# Minibinder design against a U2A'/phosphoprotein 32 family protein

The target is a U2A'/phosphoprotein 32 family A C-terminal domain-containing protein from Neoptera, possibly a single domain of it.

Target sequence: MAKRLTEEMVIARTKISDLSKIKRLNCWGSELVDVSLLRRIPNVEVLSLSINKIDTLVDFQFCKRLEELYIRQNDIRNLHEVVYLQNLTNLKNLWLGENPCCNTDGYRLAVIKALPQLQKLDNVAITQEELRDSQRRGKALCHPEDAHEESEEEYVAEVA

Starting binder: MTVLEIVKKYGSDLPKLKKALRRFVEKHKLKPAKKFIKNDNPHEIHDAMKRYLIENGLEHLYQ

The predicted pose of the binder on its target:
Amino acid sequence: MAKRLTEEMVIARTKISDLSKIKRLNCWGSELVDVSLLRRIPNVEVLSLSINKIDTLVDFQFCKRLEELYIRQNDIRNLHEVVYLQNLTNLKNLWLGENPCCNTDGYRLAVIKALPQLQKLDNVAITQEELRDSQRRGKALCHPEDAHEESEEEYVAEVA
Amino acid sequence: MTVLEIVKKYGSDLPKLKKALRRFVEKHKLKPAKKFIKNDNPHEIHDAMKRYLIENGLEHLYQ
């Protein structure tokens, strides 16, 4: 059974009943899969969701004020999921380590390329050299729906 | 209690997390790990404790 983040859990952890006022939420190790409730927590700045079973980042795009996301030890398999974080202009610190997507060749530079607003990835500061390398040789990530179209265009262009 | 169980139970309350981890370090005689608990970032505390235990063949104390 997929465990869902509930309003009851959030209130118990934060002692804040008005979800719109929550700035920091820690729900470590809660066996969570479904975090769609985050769509009702738009002003959160720090999310600690490590040691869960979350397999998508789609719901995090609604947290427009997010500055720090700790999602270590989860089940994110598709590295393209980080594209959902692109419009989080305040996002400075992402800890995505120990997710299956981390086994992707070129993982670090691909994330840095997709999220140039980041200052730290997996607790290691992003250097100017990494930022340059990511722009030159980082693997391009696309929204899952758009990835199919971009691949076909790139392939056709190369042949032509 | 393992480190993972301590983090799950106390991870949202830094003072309680630190207290539980100090007791853990004392119980298992892990003096070198005391320095990790001084950090005010619970995610860094967790990472340091996990790596220390794995590197020293003590993974059973983590999980």

However plausible they look, all structures and binding effects here are computed predictions, not measurements.

## H46N

Binder H46, in helix 4, packs against target W28 and I51. Set against the parent sequence, H46N is predicted to be a much weaker binder. No reliable binding pose emerges, perhaps because the smaller amide cannot cover these hydrophobic side chains as the histidine ring does.

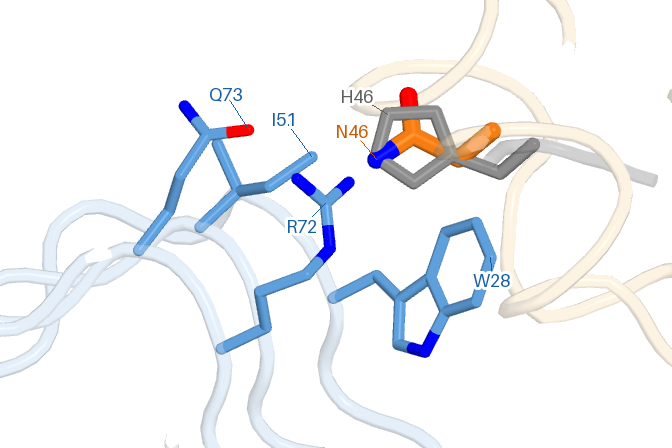
H46N near target W28, I51, R72 and Q73, with the old side chain gray, the new one orange and target residues blue. Only one of the repeated predictions is pictured each time, with dashes for its possible hydrogen bonds; a bond that most other predictions lack is treated as absent in the text.

## K29G, H43D and E44V

In binder helix 4, H43 packs against target W28, S48, Y70 and W95 and hydrogen-bonds to S48, while E44 touches target N123. The binder's loop residue K29 has no steady target contact. The predicted outcome is a wash, so the parent sequence stays.

D43 forms a salt bridge with target R72 and hydrogen-bonds to target S48 and S50, while V44 rests on target W95. Binder D47 loses its own bridge to R72, an exchange that may offset the gains.

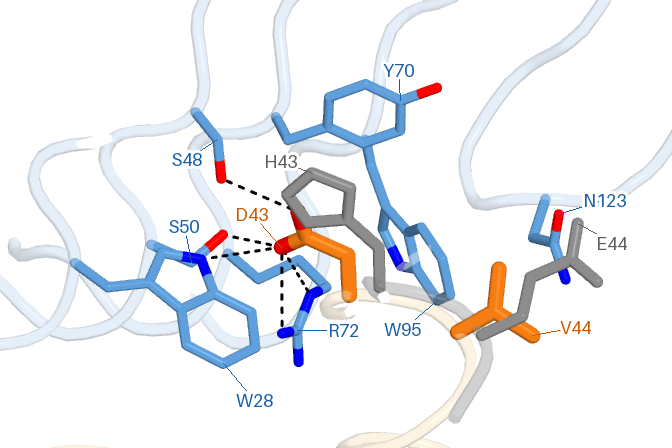
H43D and E44V with target W28, S48, S50, Y70, R72, W95 and N123.

## S12N

Binder S12, in the loop after helix 1, lies against target N26. S12N leaves predicted binding about where it was and is not kept. Asparagine makes the same contact, suggesting that another small, neutral polar residue fits but adds little.

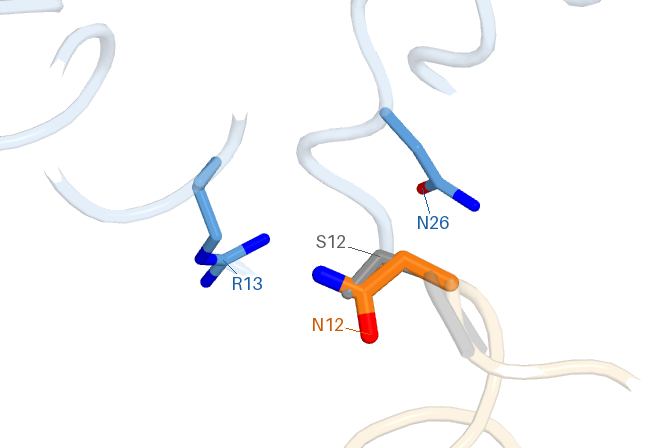
S12N beside target R13 and N26.

## K29G, H43D and E44M

This candidate again replaces binder K29, which lacks steady contacts, H43, which sits among target W28, S48, Y70 and W95, and E44, which touches target N123. Its computed classification is affinity-enhancing, and it becomes the parent sequence.

D43 again engages target S48, S50 and R72, and binder S12 and N41 gain hydrogen bonds to target N26 and Y70, respectively. Only position 44 differs from the earlier triple replacement. Methionine's advantage here may be its reach, since it touches both target W95 and N123. The separate effects of K29G and H43D are unresolved.

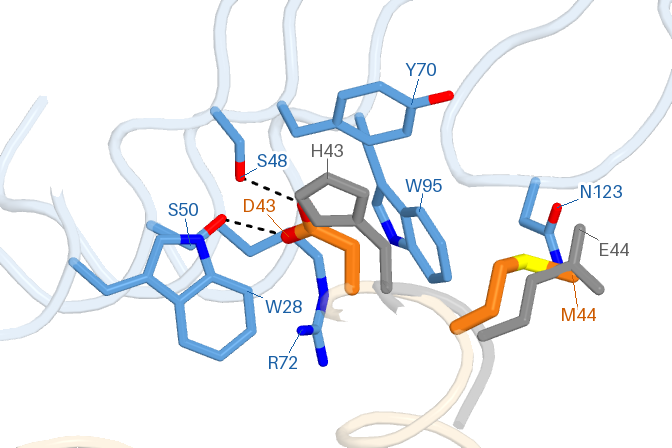
H43D and E44M with target W28, S48, S50, Y70, R72, W95 and N123.

## V7A

Binder V7, in helix 1, packs against target W28 and I51. V7A is likely an improvement in the model and is carried forward. Alanine keeps the W28 contact but gives up I51, and binder S12 loses a hydrogen bond to target N26. These losses do not explain a gain, though a smaller side chain may let the helix settle more comfortably.

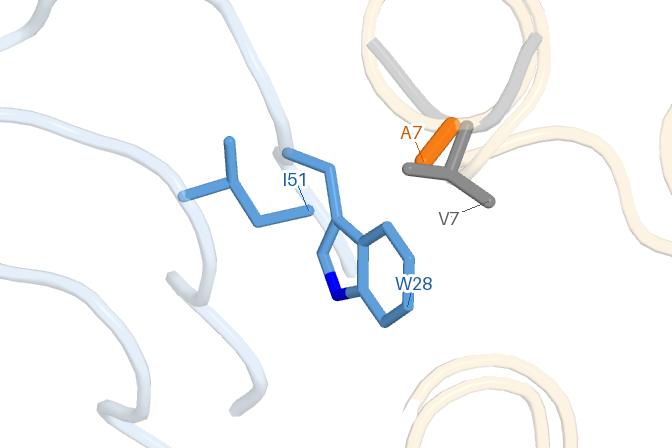
V7A beside target W28 and I51.

## S12D, D47E and K50M

Binder S12 now hydrogen-bonds to target R13 and the backbone of N26 and W28. In binder helix 4, D47 lies against target W95, near the like-charged E98, while K50 forms a salt bridge with E98 and a hydrogen bond with target Q73. This candidate is predicted to bind far more weakly than the parent sequence and is dropped.

It has no dependable pose. Removing the lysine while lengthening its acidic neighbour could leave repulsion from E98 uncompensated, and aspartate may suit the target backbone poorly, but no single replacement can be blamed.

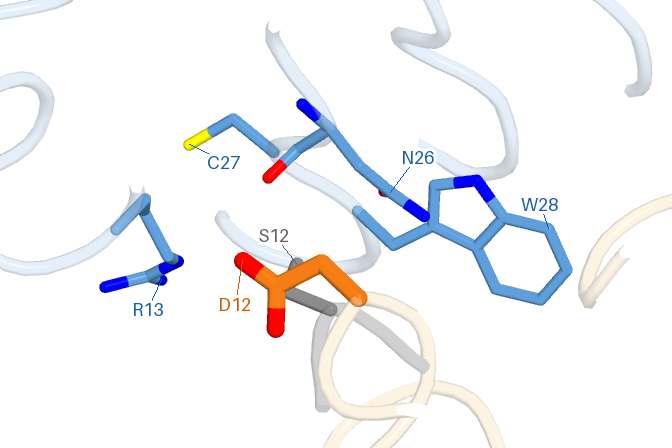
S12D laid onto the parent sequence's pose, with target R13, N26, C27 and W28.

## L4M, A7V and D43N

In binder helix 1, L4 grazes target I51 and Q73, and A7 touches target W28. Binder D43 holds target S48, S50 and R72. The computed outcome is a large loss, and the parent sequence stands.

M4 and V7 both pack against I51. N43 hydrogen-bonds to S48, S50 and R72 but cannot form the salt bridge. The missing charge and the reversal of V7A are both plausible causes, and this candidate does not separate them.

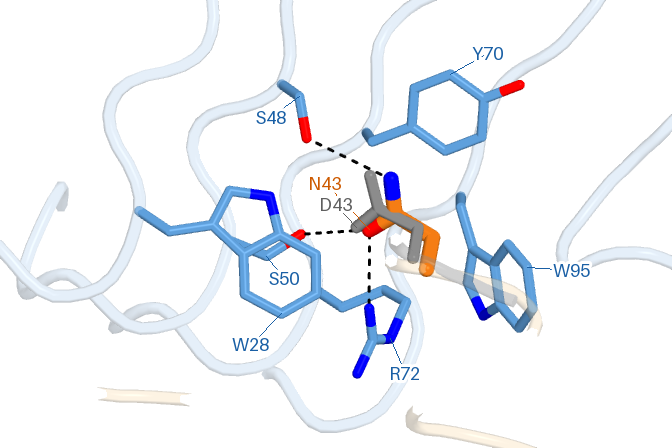
D43N among target W28, S48, S50, Y70, R72 and W95.

## V3L, M44V and N56H

Binder M44 now touches only target W95, while V3 in helix 1 and N56 in helix 4 have no steady target contacts. Together these replacements improve predicted binding, and all are kept.

V44 retains W95, L3 and H56 stay off the interface, and binder S12 regains its hydrogen bond to target N26. The contacts offer little explanation. Valine trailed methionine at position 44 earlier, so it cannot be assumed to supply the gain.

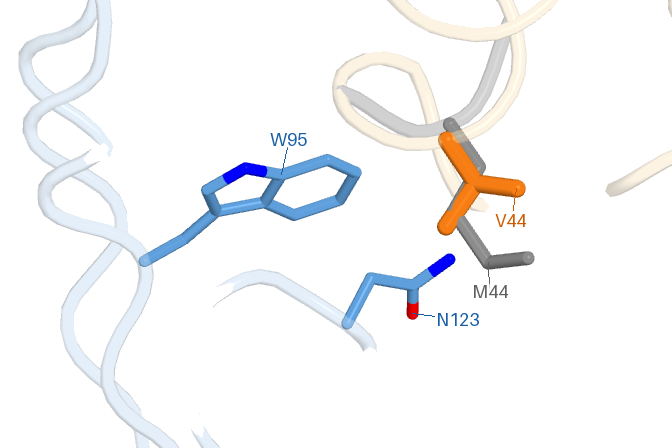
M44V near target W95 and N123.

## L4F

Binder L4 only brushes target I51 and Q73. L4F is classed as strongly affinity-reducing in the model and is discarded. Phenylalanine packs against I51, but binder K8 loses its contact with that residue, suggesting that the rigid ring displaces a useful neighbour.

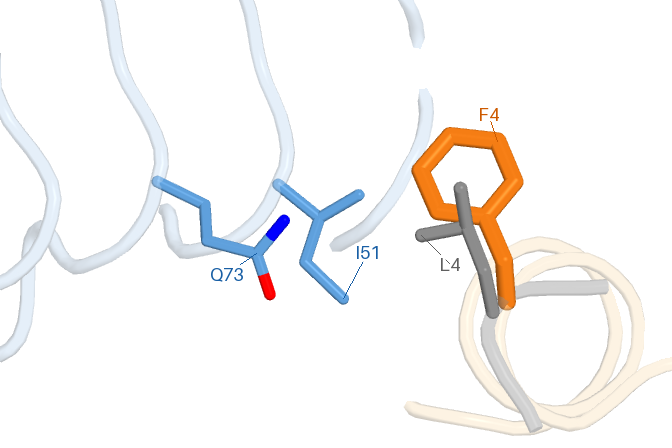
L4F beside target I51 and Q73.

## K8Q, P42E and Y62W

Binder K8, in helix 1, touches target G29 and I51 and forms a salt bridge with target E31. Binder P42, in helix 4, packs against target W28, and Y62, in helix 5, hydrogen-bonds to target Q73. The combination is likely a major setback for predicted binding and is not adopted.

Q8 loses the bridge and most of its packing, and W62 has no steady contact. E42 keeps W28 and adds a hydrogen bond to target N26, but binder S12 loses bonds to both. The scattered losses probably outweigh the additions, though their shares are unknown.

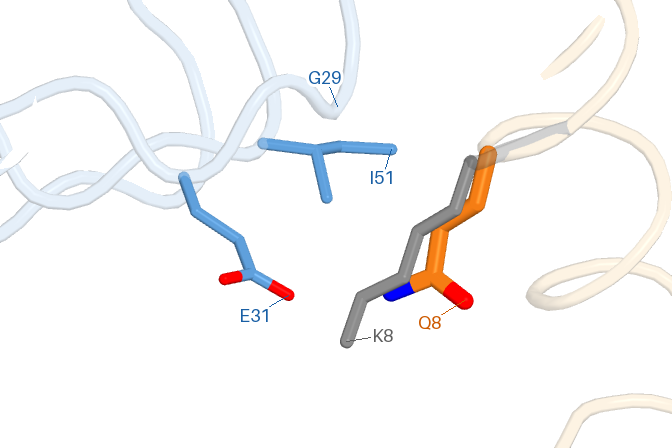
K8Q near target G29, E31 and I51.

## D43E

Binder D43 sits among target W28, Y70 and W95, bonding to target S48, S50 and R72. D43E is a weaker predicted binder than the parent sequence, which remains in place.

Glutamate preserves these contacts and adds a hydrogen bond to W28, while binder S12 loses its bond to the W28 backbone. The charge still suits the site, but the extra methylene may shift the binder out of its preferred fit.

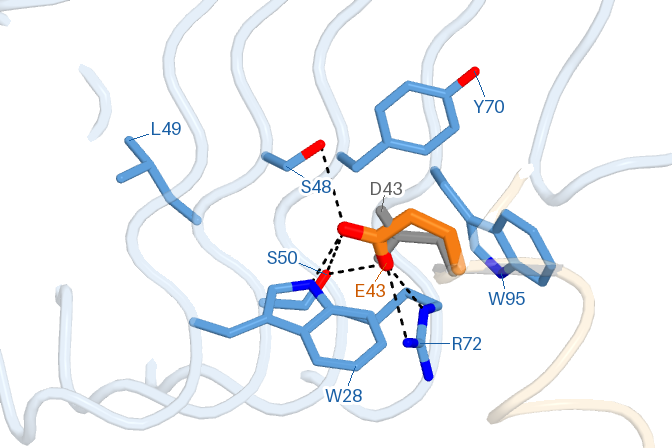
D43E among target W28, S48, S50, Y70, R72 and W95.

## G11L

Binder G11, in the loop after helix 1, hydrogen-bonds through its backbone to target N26. The modelled outcome for G11L is a heavy loss, so glycine stays.

Leucine packs against target N26 and W28, but the backbone bond disappears. Binder S12 also loses a bond to N26, and binder K8 and D43 lose packing against target I51 and R72, respectively. The loop probably needs glycine's small size or backbone freedom to approach closely.

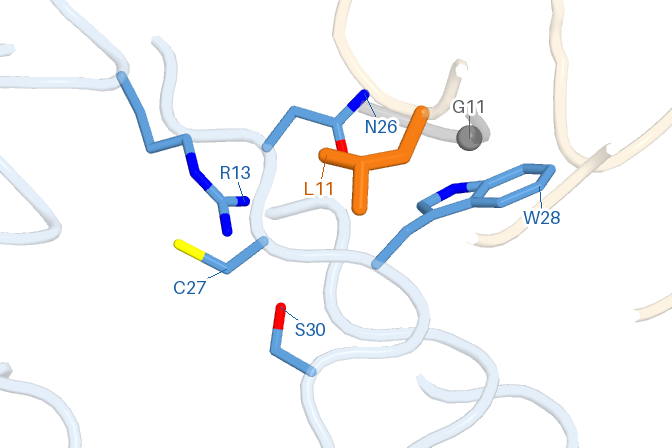
G11L near target R13, N26, C27, W28 and S30.

## L17F

Binder L17, in helix 2, makes no steady contact with the target. L17F strengthens predicted binding and joins the parent sequence. Phenylalanine reaches target W28 with no contacts lost elsewhere, so its ring appears to fill available space beside the tryptophan.

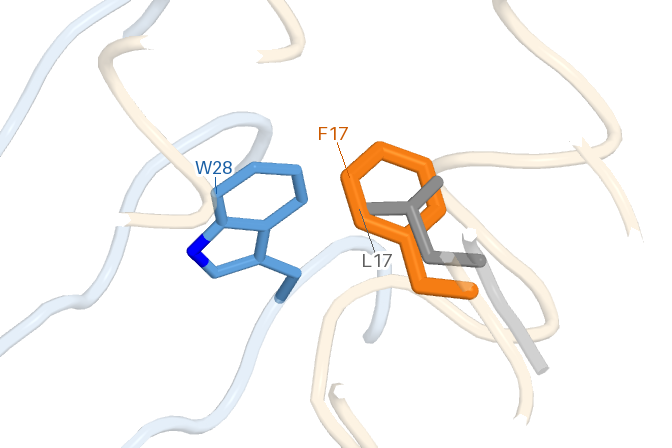
L17F beside target W28.

## D43V

Binder D43 pairs with target R72 and hydrogen-bonds to target S48 and S50. D43V is computed to be severely affinity-reducing and is set aside. No convincing pose remains. Valine is similar in size but offers neither charge nor side-chain hydrogen bonds, which probably leaves these polar partners unsatisfied.

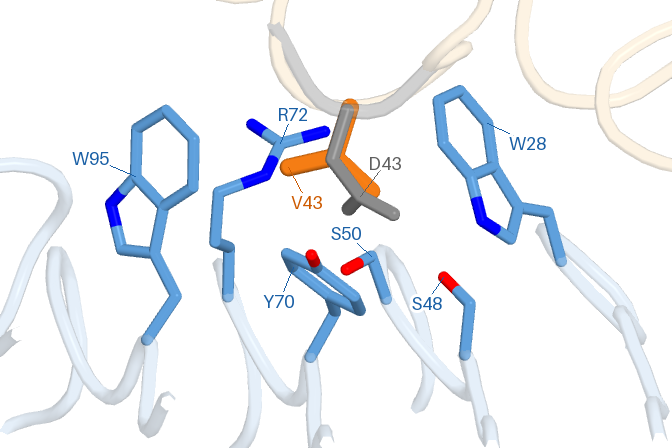
D43V laid onto the parent sequence's pose, with target W28, S48, S50, Y70, R72 and W95.

## D43Y

Besides its polar bonds, binder D43 packs against the aromatic target residues W28, Y70 and W95. D43Y is likely a large setback in the model, and aspartate stays. The binding pose is again uncertain. Tyrosine lacks the charge to pair with target R72 and is probably too bulky, even though the smaller histidine ring was accommodated at the start.

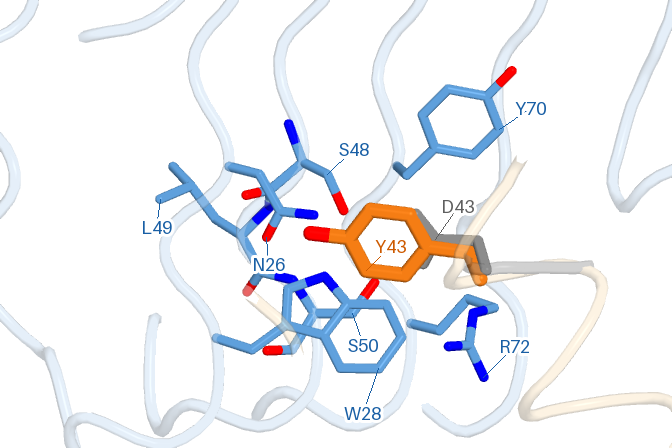
D43Y laid onto the parent sequence's pose, with target W28, S48, S50, Y70 and R72.

## A7L

Binder A7 rests against target W28. A7L is predicted to bind much more weakly than the parent sequence and is not kept.

Leucine also reaches target I51, but binder K8 loses that contact, and binder S12 loses hydrogen bonds to target N26 and W28. Alanine has now fared better than both valine and leucine, suggesting that bulk here pushes helix 1 and its loop away.

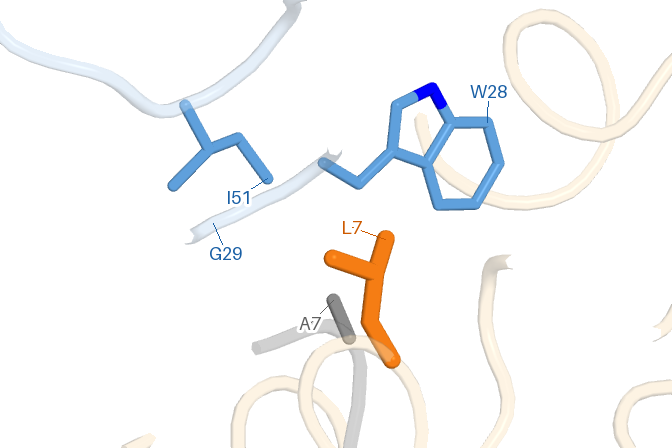
A7L beside target W28, G29 and I51.

## The resulting design

The best design carries V3L, V7A, L17F, K29G, H43D, E44V and N56H. It is predicted to bind far better than the starting binder, with a confidently modelled interface.

Final sequence: MTLLEIAKKYGSDLPKFKKALRRFVEKHGLKPAKKFIKNDNPDVIHDAMKRYLIEHGLEHLYQ

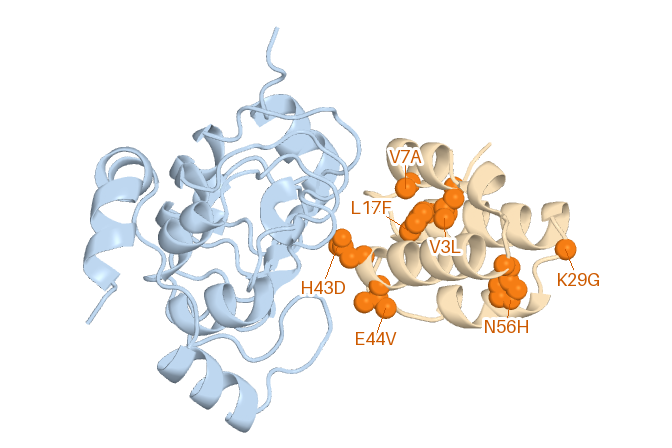
The whole final complex, with the target pale blue, the binder pale orange and side chains that differ from the start as orange spheres.

## What the target wants from a binder

The predictions favor a close fit around target W28, supplied by binder A7, F17, P42, D43 and H46. Position 7 does best small, position 17 benefits from an aromatic ring, and position 46 prefers histidine to asparagine. At binder position 43, they favor a short acidic side chain that reaches target S48, S50 and R72. Glutamate fares worse, and valine and tyrosine far worse.

Around this centre, binder G11 and a small polar residue at 12 meet target N26, while valine or methionine at binder position 44 covers target W95. Binder K8 lies against target G29 and I51, K50 pairs with target E98, and K50 and Y62 bond to target Q73. These lysines and the tyrosine seem worth keeping, although they were replaced only in combinations.

The predictions argue against added bulk at binder positions 4, 7, 11 and 43, and against new contacts that come at the cost of the binder loop's hydrogen bonds to target N26 and W28.